# Substitutions in a minibinder against the protease Prp

A methionine sat at the heart of the binding site on Prp, the ribosomal processing cysteine protease from Clostridiaceae, where both helices of a 63-residue minibinder met its side chain. All structures and binding outcomes described here were computed, and none was measured.

Target sequence: MLEARFLRRSGKLISFTFEGHADYGRYGEDIVCAAATAQCMMIYNGIDEILKIPNRLDMRQDGGYFSMSIDKASDAEKEKAQVLLETLRLGMKAIETQYKDHIKIIEEEV

Starting binder: MSAKEEAHELIRELHRRAIALVEAMSEEPAGGIKLSEEQEREVIEILNKSFELFEEFIDEYFS

This is the structural model for those sequences.
Amino acid sequence: MLEARFLRRSGKLISFTFEGHADYGRYGEDIVCAAATAQCMMIYNGIDEILKIPNRLDMRQDGGYFSMSIDKASDAEKEKAQVLLETLRLGMKAIETQYKDHIKIIEEEV
Amino acid sequence: MSAKEEAHELIRELHRRAIALVEAMSEEPAGGIKLSEEQEREVIEILNKSFELFEEFIDEYFS
């Protein structure tokens, strides 16, 4: 089961973590892992390269773990990132709807 | 350019990069993910459908 976890602080998204044990060779899980990783990279690139918002990235080369946080960014920078982070959450929820036995989306307030 | 137009252009560019990443996965497996051509097509379809949702979300976000 793959998992995408979104953290909020004071109503704003500040972090996402994608992880899990992809069962390579199972048709649906390879697809879900690739789609979710592509979306994570897409949003990270927007936050880091285009919007230039301070962030911390941690990811494994095998694609089983991708975590990014803007917790230490300013309030203005966090607000600027919200459109991208909410976009990622919606994209992950759409994948979950189609592949509910393969991925779970978790949202937490911290 | 308006904030809404900027967000649409940003998401469009990022979508293009995501498609390129998926295409790279099927040819040269970097980052631990390896796709067949059929799996690549399905991932791209997922990303294209998600892109439609992103455009709708941006319109609502800036409405």
């Amino acid at each position: 089961m793959l998992e995408a976890r979104f953290l909020r602080r004071s109503g704003k998204l500040i972090s996402f973590t994608f992880e899990g044990h992809a069962d390579y060779g199972r048709y649906g899980e390879d697809i879900v892992c690739a789609a979710a990783t592509a979306q994570c990279m897409m949003i990270y690139n927007g936050i880091d390269e285009i919007l230039k918002i301070p962030n911390r990235l941690d990811m494994r080369q095998d694609g089983g773990y991708f975590s990014m946080s803007i917790d230490k960014a300013s309030d203005a920078e966090k607000e600027k990132a919200q459109v991208l982070l909410e976009t990622l959450r919606l994209g992950m929820k759409a994948i979950e709807t189609q592949y509910k036995d393969h991925i779970k989306i978790i949202e937490e307030e911290v | 350019m308006s904030a809404k137009e900027e967000a649409h252009e940003l998401i469009r560019e990022l979508h293009r990069r995501a498609i390129a990443l998926v295409e790279a996965m099927s040819e040269e497996p970097a980052g631990g993910i390896k796709l067949s051509e059929e799996q690549e097509r399905e991932v791209i379809e997922i990303l294209n459908k998600s892109f439609e949702l992103f455009e709708e979300f941006i319109d609502e976000y800036f409405s």

Each round changed the best design so far. Target residues are labelled as such, and all others belong to the binder.

## Round 1: I11N/G31N/I33L

Predicted affinity fell after I11N/G31N/I33L. I11 had touched target L84, I33 had touched target A34, and G31 had shared a backbone hydrogen bond with target G63. The variant could not be placed reliably, leaving both added polarity and a disturbed loop as possible causes.

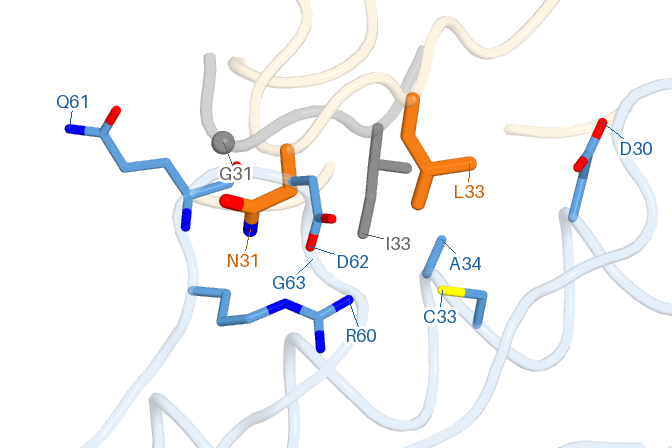
I33L and G31N near target A34 and G63, with old side chains in gray, new ones in orange and target residues in blue. In every panel, a dashed line is a polar contact in that particular model; a bond that most other predictions lack is treated as absent in the text.

## Round 2: L14D/I33N/F57N

For L14D/I33N/F57N, modelled binding showed a large loss, and no dependable pose emerged. L14 had nestled among target M42, N45, G46 and I50, while F57 had covered target V83, E86 and L90. Burying a carboxylate was probably costly, although all three substitutions removed hydrophobic contacts.

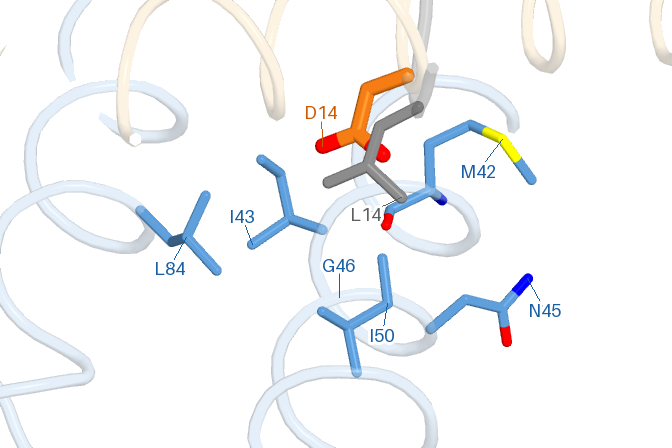
L14D among target M42, N45, G46 and I50.

## Round 3: I19V/G31L/E60K

Against the starting design, I19V/G31L/E60K won on predicted affinity and was carried forward. Loop position 31 traded its backbone hydrogen bond for leucine packing against target T37 and M59. A18 also reached target A38, and M25 reached target A34. Positions 19 and 60 made no lasting contact, so the leucine was the likeliest contributor, though it was not tested alone.

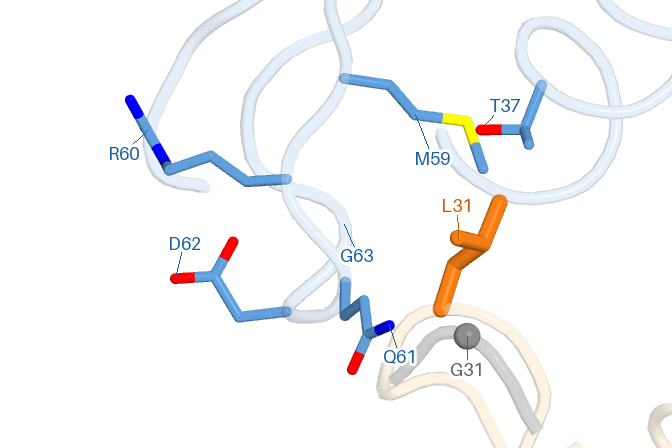
G31L beside target T37, M59 and G63.

## Round 4: I46W

I46W was compared with the new best design, and its predicted binding was far worse. In helix 2, isoleucine had fitted between target A35, I95 and Y99, whereas tryptophan lay against target A94, I95 and Q98. Both L47 and S50 lost contact with target Q39, suggesting that the bulky ring unseated the helix.

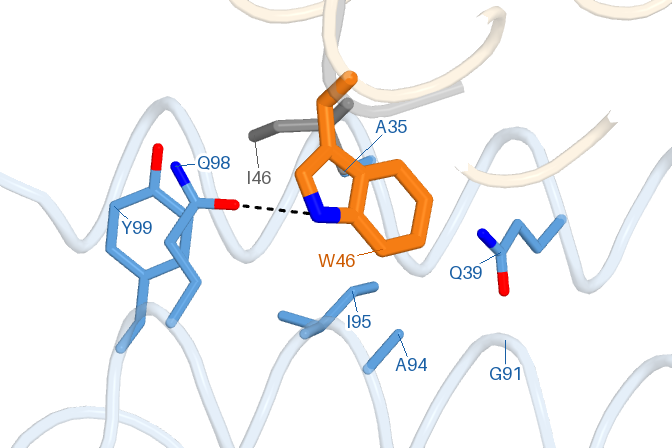
I46W among target A35, A94, I95, Q98 and Y99.

## Round 5: E42L/I46S/F57E

Computed affinity dropped sharply after E42L/I46S/F57E, and the binder's placement became uncertain. E42 had hydrogen-bonded to target Y27 and Y99, which a leucine side chain cannot do. Serine and glutamate were presumably also poor replacements for the nonpolar packing of I46 and F57.

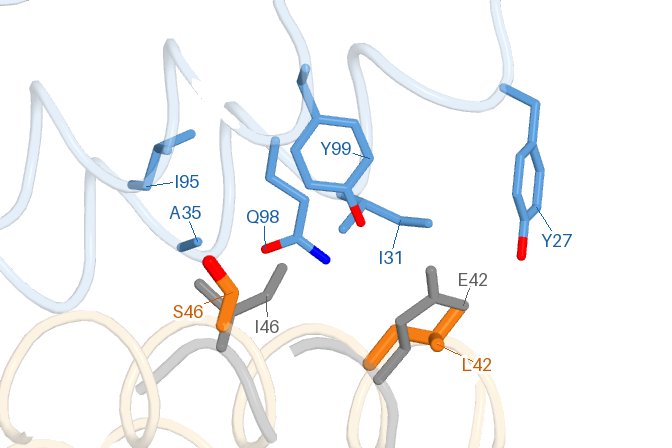
I46S and E42L near target Y27, I31, I95 and Y99.

## Round 6: L14F

For L14F, the prediction was a large loss of binding, with no trustworthy pose. Leucine had rested on target M42, N45, G46 and L84. Phenylalanine is also hydrophobic, so this spot appeared to select for size and shape.

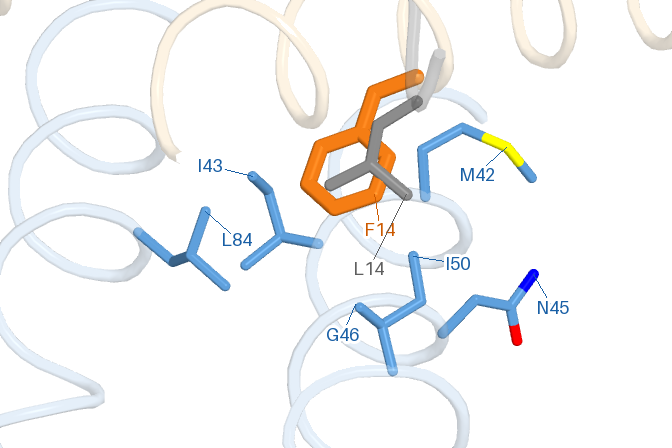
L14F among target M42, N45, G46 and L84.

## Round 7: H15W/L21Y/E42I

Against the best design so far, H15W/L21Y/E42I lost heavily on predicted affinity. Position 15 still only grazed target M42, and Y21 added target T37 to the leucine's contacts with target A38 and M41. I42 still touched target I31 but gave up the hydrogen bonds to the tyrosines, a plausible source of the loss.

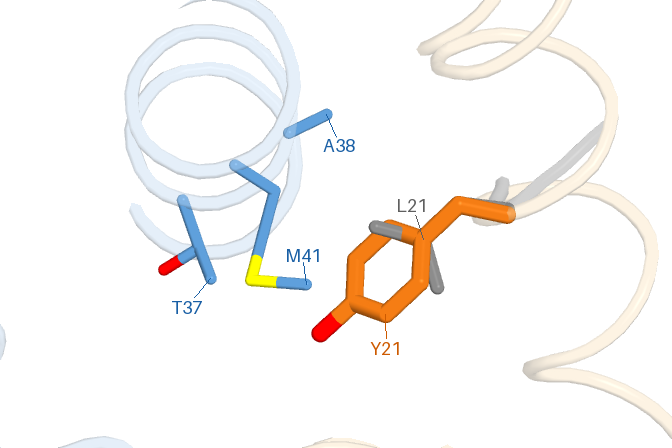
L21Y beside target T37, A38 and M41.

## Round 8: G32R/Q39W

Modelled binding of G32R/Q39W was judged far worse. G32 had skimmed target Y24, Q61 and D62, and Q39 had lain against target Y27 and I31. The larger side chains may have crowded this end of the site, but there was no reliable complex to confirm it.

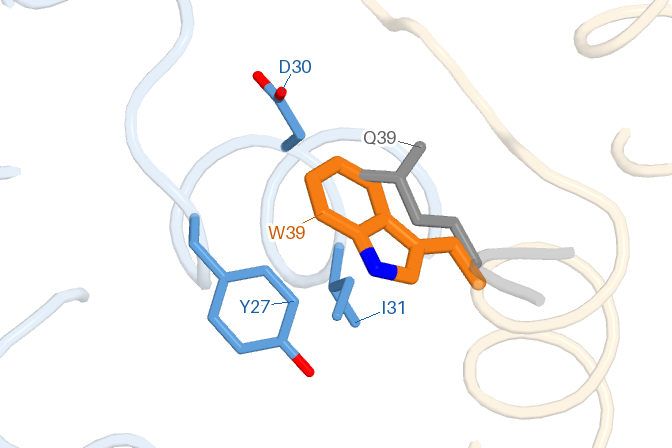
Q39W near target Y27, D30 and I31.

## Round 9: E42L

Predicted affinity was greatly reduced by E42L alone. Leucine kept the contact with target I31 but lost the hydrogen bonds to target Y27 and Y99. I11 also parted from target L84, and L47 from target Q39. As with isoleucine earlier, nonpolar packing seemed unable to replace a carboxylate accepting hydrogen bonds from tyrosine.

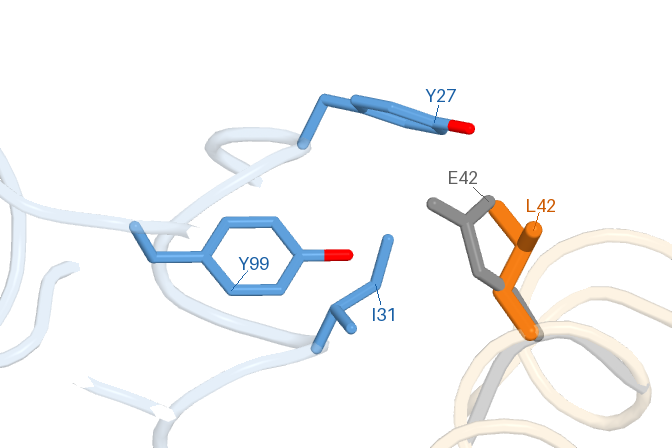
E42L beside target Y27, I31 and Y99.

## Round 10: R17H/L31T

For R17H/L31T, computed binding showed a steep loss, and the pose was unresolved. R17 had formed a salt bridge with target E49, which the shorter, mostly neutral histidine would struggle to keep. Threonine also offered less nonpolar surface to target T37 and M59. Either could have mattered.

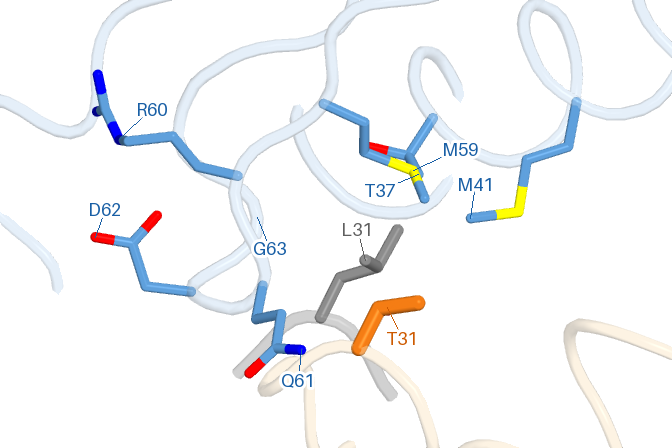
L31T near target T37, M41 and M59.

## Round 11: Y61R

Y61R beat the best design so far on predicted affinity and was kept. Tyrosine had leaned on target V83, which arginine only brushed, and I11 lost its contact with target L84. These changes did not explain the gain, although a positive charge may have suited nearby target E79 and E86.

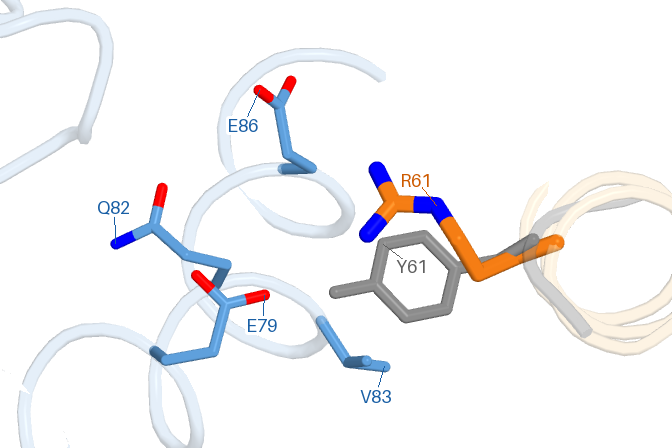
Y61R near target E79, V83 and E86.

## Round 12: L31F/K49R

Predicted binding of L31F/K49R was judged better, and both substitutions were carried forward. The broader phenyl ring kept target T37 and M59 and added target M41. R49 hydrogen-bonded to target Q98, where lysine had found no steady partner, and I33 gained target D30. Either substitution, or both, could have supplied the gain.

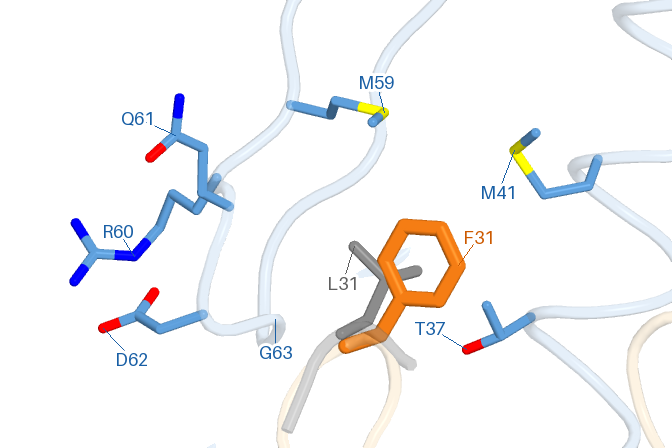
L31F beside target T37, M41 and M59.

## Round 13: F31L/Q39E/E56K

Expected affinity fell steeply after F31L/Q39E/E56K. L31 lost target M41 and M59, though its backbone bonded to target G63. E39 lost glutamine's hydrogen bond to the backbone of target Y27 and brought a negative charge close to target D30. Neighbouring E38 lost its own bond to that tyrosine, while position 56 stayed off the interface. Poorer packing and repulsion probably combined.

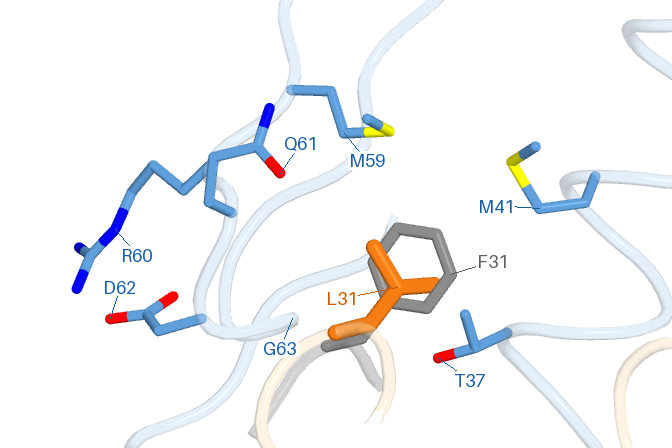
F31L near target T37, M41, M59 and G63.

## Round 14: E9A/Q39E

For E9A/Q39E, the modelled result was a loss of binding. Position 9 had no stable contact before or after. E39 again sat near target D30, and both it and E38 let go of target Y27. With F31 retained, this strengthened the case for charge repulsion.

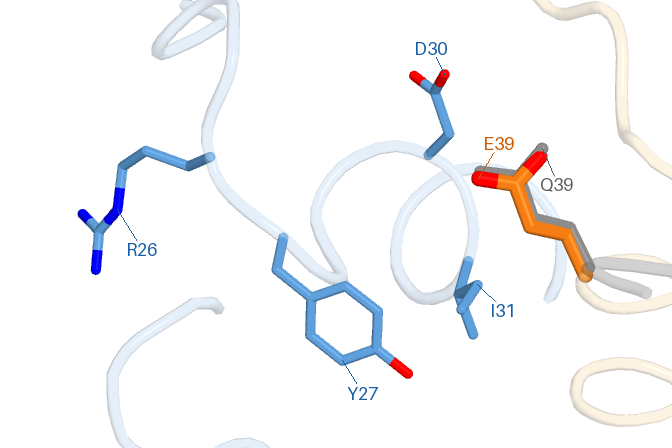
Q39E beside target Y27, D30 and I31.

## Round 15: P29E/F31K/S50Q

Against the best design so far, P29E/F31K/S50Q lost by a wide margin on predicted affinity and yielded no credible pose. P29 had made no steady contact. Lysine put a charge where F31 had met the target's methionines, and glutamine may have been too long to reproduce the hydrogen bond from S50 to target Q39.

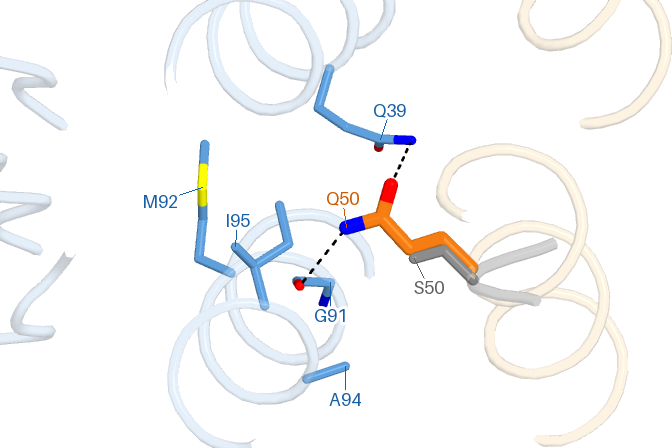
S50Q near target Q39, G91 and I95.

## Round 16: I11E/M25I/F57M

Computed binding of I11E/M25I/F57M was judged far worse. I11 had touched target T87, M25 had touched target A34, and F57 had spanned target V83, E86 and L90. Without a dependable structure, the effects of new charge, added branching and a lost ring could not be separated.

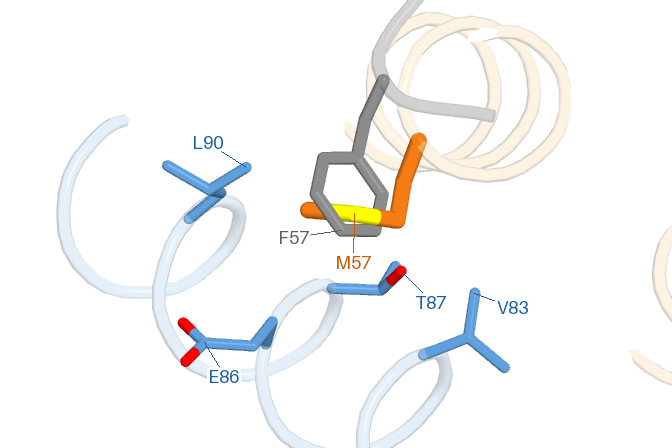
F57M beside target V83, E86, T87 and L90.

## Round 17: F31L/L53I

Predicted affinity declined after F31L/L53I. I53 settled against target L90, whereas leucine had only grazed target A94. L31 again exchanged packing against target M41 and M59 for a backbone bond to target G63, suggesting that the aromatic contact was worth more.

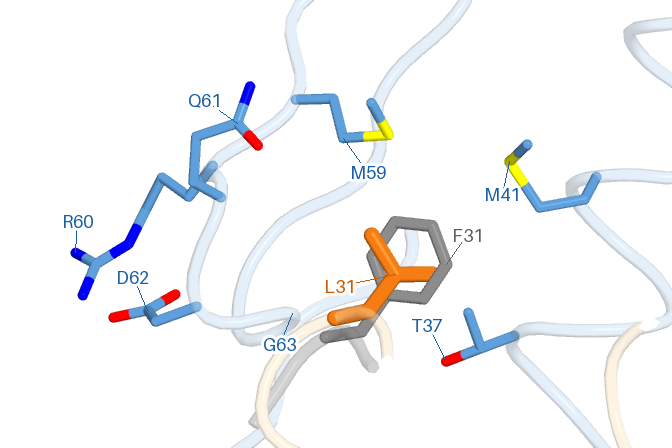
F31L beside target T37, M41, M59 and G63.

## Round 18: L14N/A18V/R49D

For L14N/A18V/R49D, modelled binding showed a large loss. N14 kept target M42 and L84 but lost target N45 and G46, V18 kept alanine's partners, and D49 no longer reached target Q98. New contacts from A7 and R17 came with losses at I11, I33 and I46, hinting that the binder had shifted.

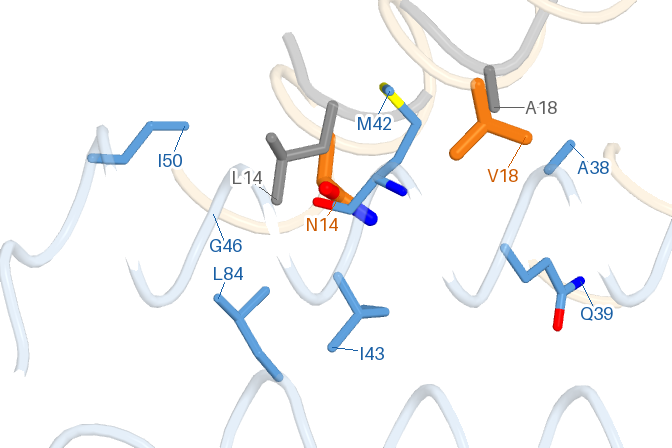
L14N and A18V near target A38, M42, G46 and L84.

## The final design

The best design overall came from round 12. It carried I19V/G31F/K49R/E60K/Y61R and was predicted to bind far better than the start. Its confidently modelled interface included a salt bridge from R61 to target E79, which had not been evident in round 11.

Final sequence: MSAKEEAHELIRELHRRAVALVEAMSEEPAFGIKLSEEQEREVIEILNRSFELFEEFIDKRFS

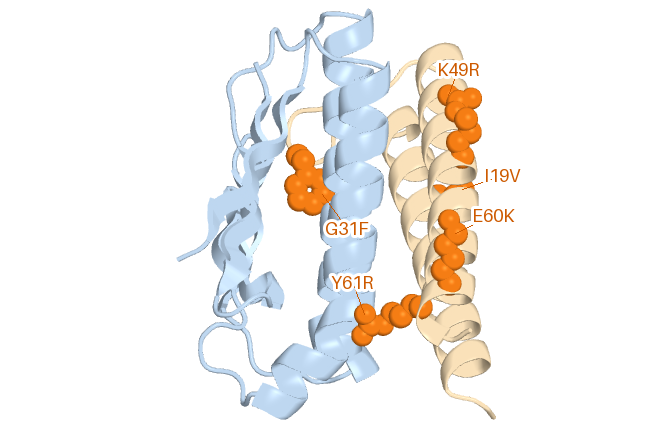
The final complex, with the target in pale blue, the binder in pale orange and side chains that differ from the start as orange spheres.

## What this target wants from a binder

The predictions favored a closely fitted hydrophobic core, with L10, L14, A18 and L21 on helix 1 and V43, I46, L47, F54 and F57 on helix 2. Several of these were never varied, so their roles rested on modelled contacts alone. Positions 14 and 46 did best with medium aliphatic side chains, while loop position 31 favored phenylalanine against target T37, M41 and M59.

Around that core, the predictions favored matched polar groups: glutamate at 42 and neutral glutamine at 39 for target Y27, a small serine at 50 for target Q39, and arginines at 17, 49 and 61 for target E49, Q98 and E79, respectively. Of these, only E42 and R61 were isolated by single substitutions.

The clearest things to avoid were aromatic bulk at 14 or 46 and a nonpolar residue at 42. Combined substitutions also argued against polar replacements in the core or at 31, and against negative charge beside target D30.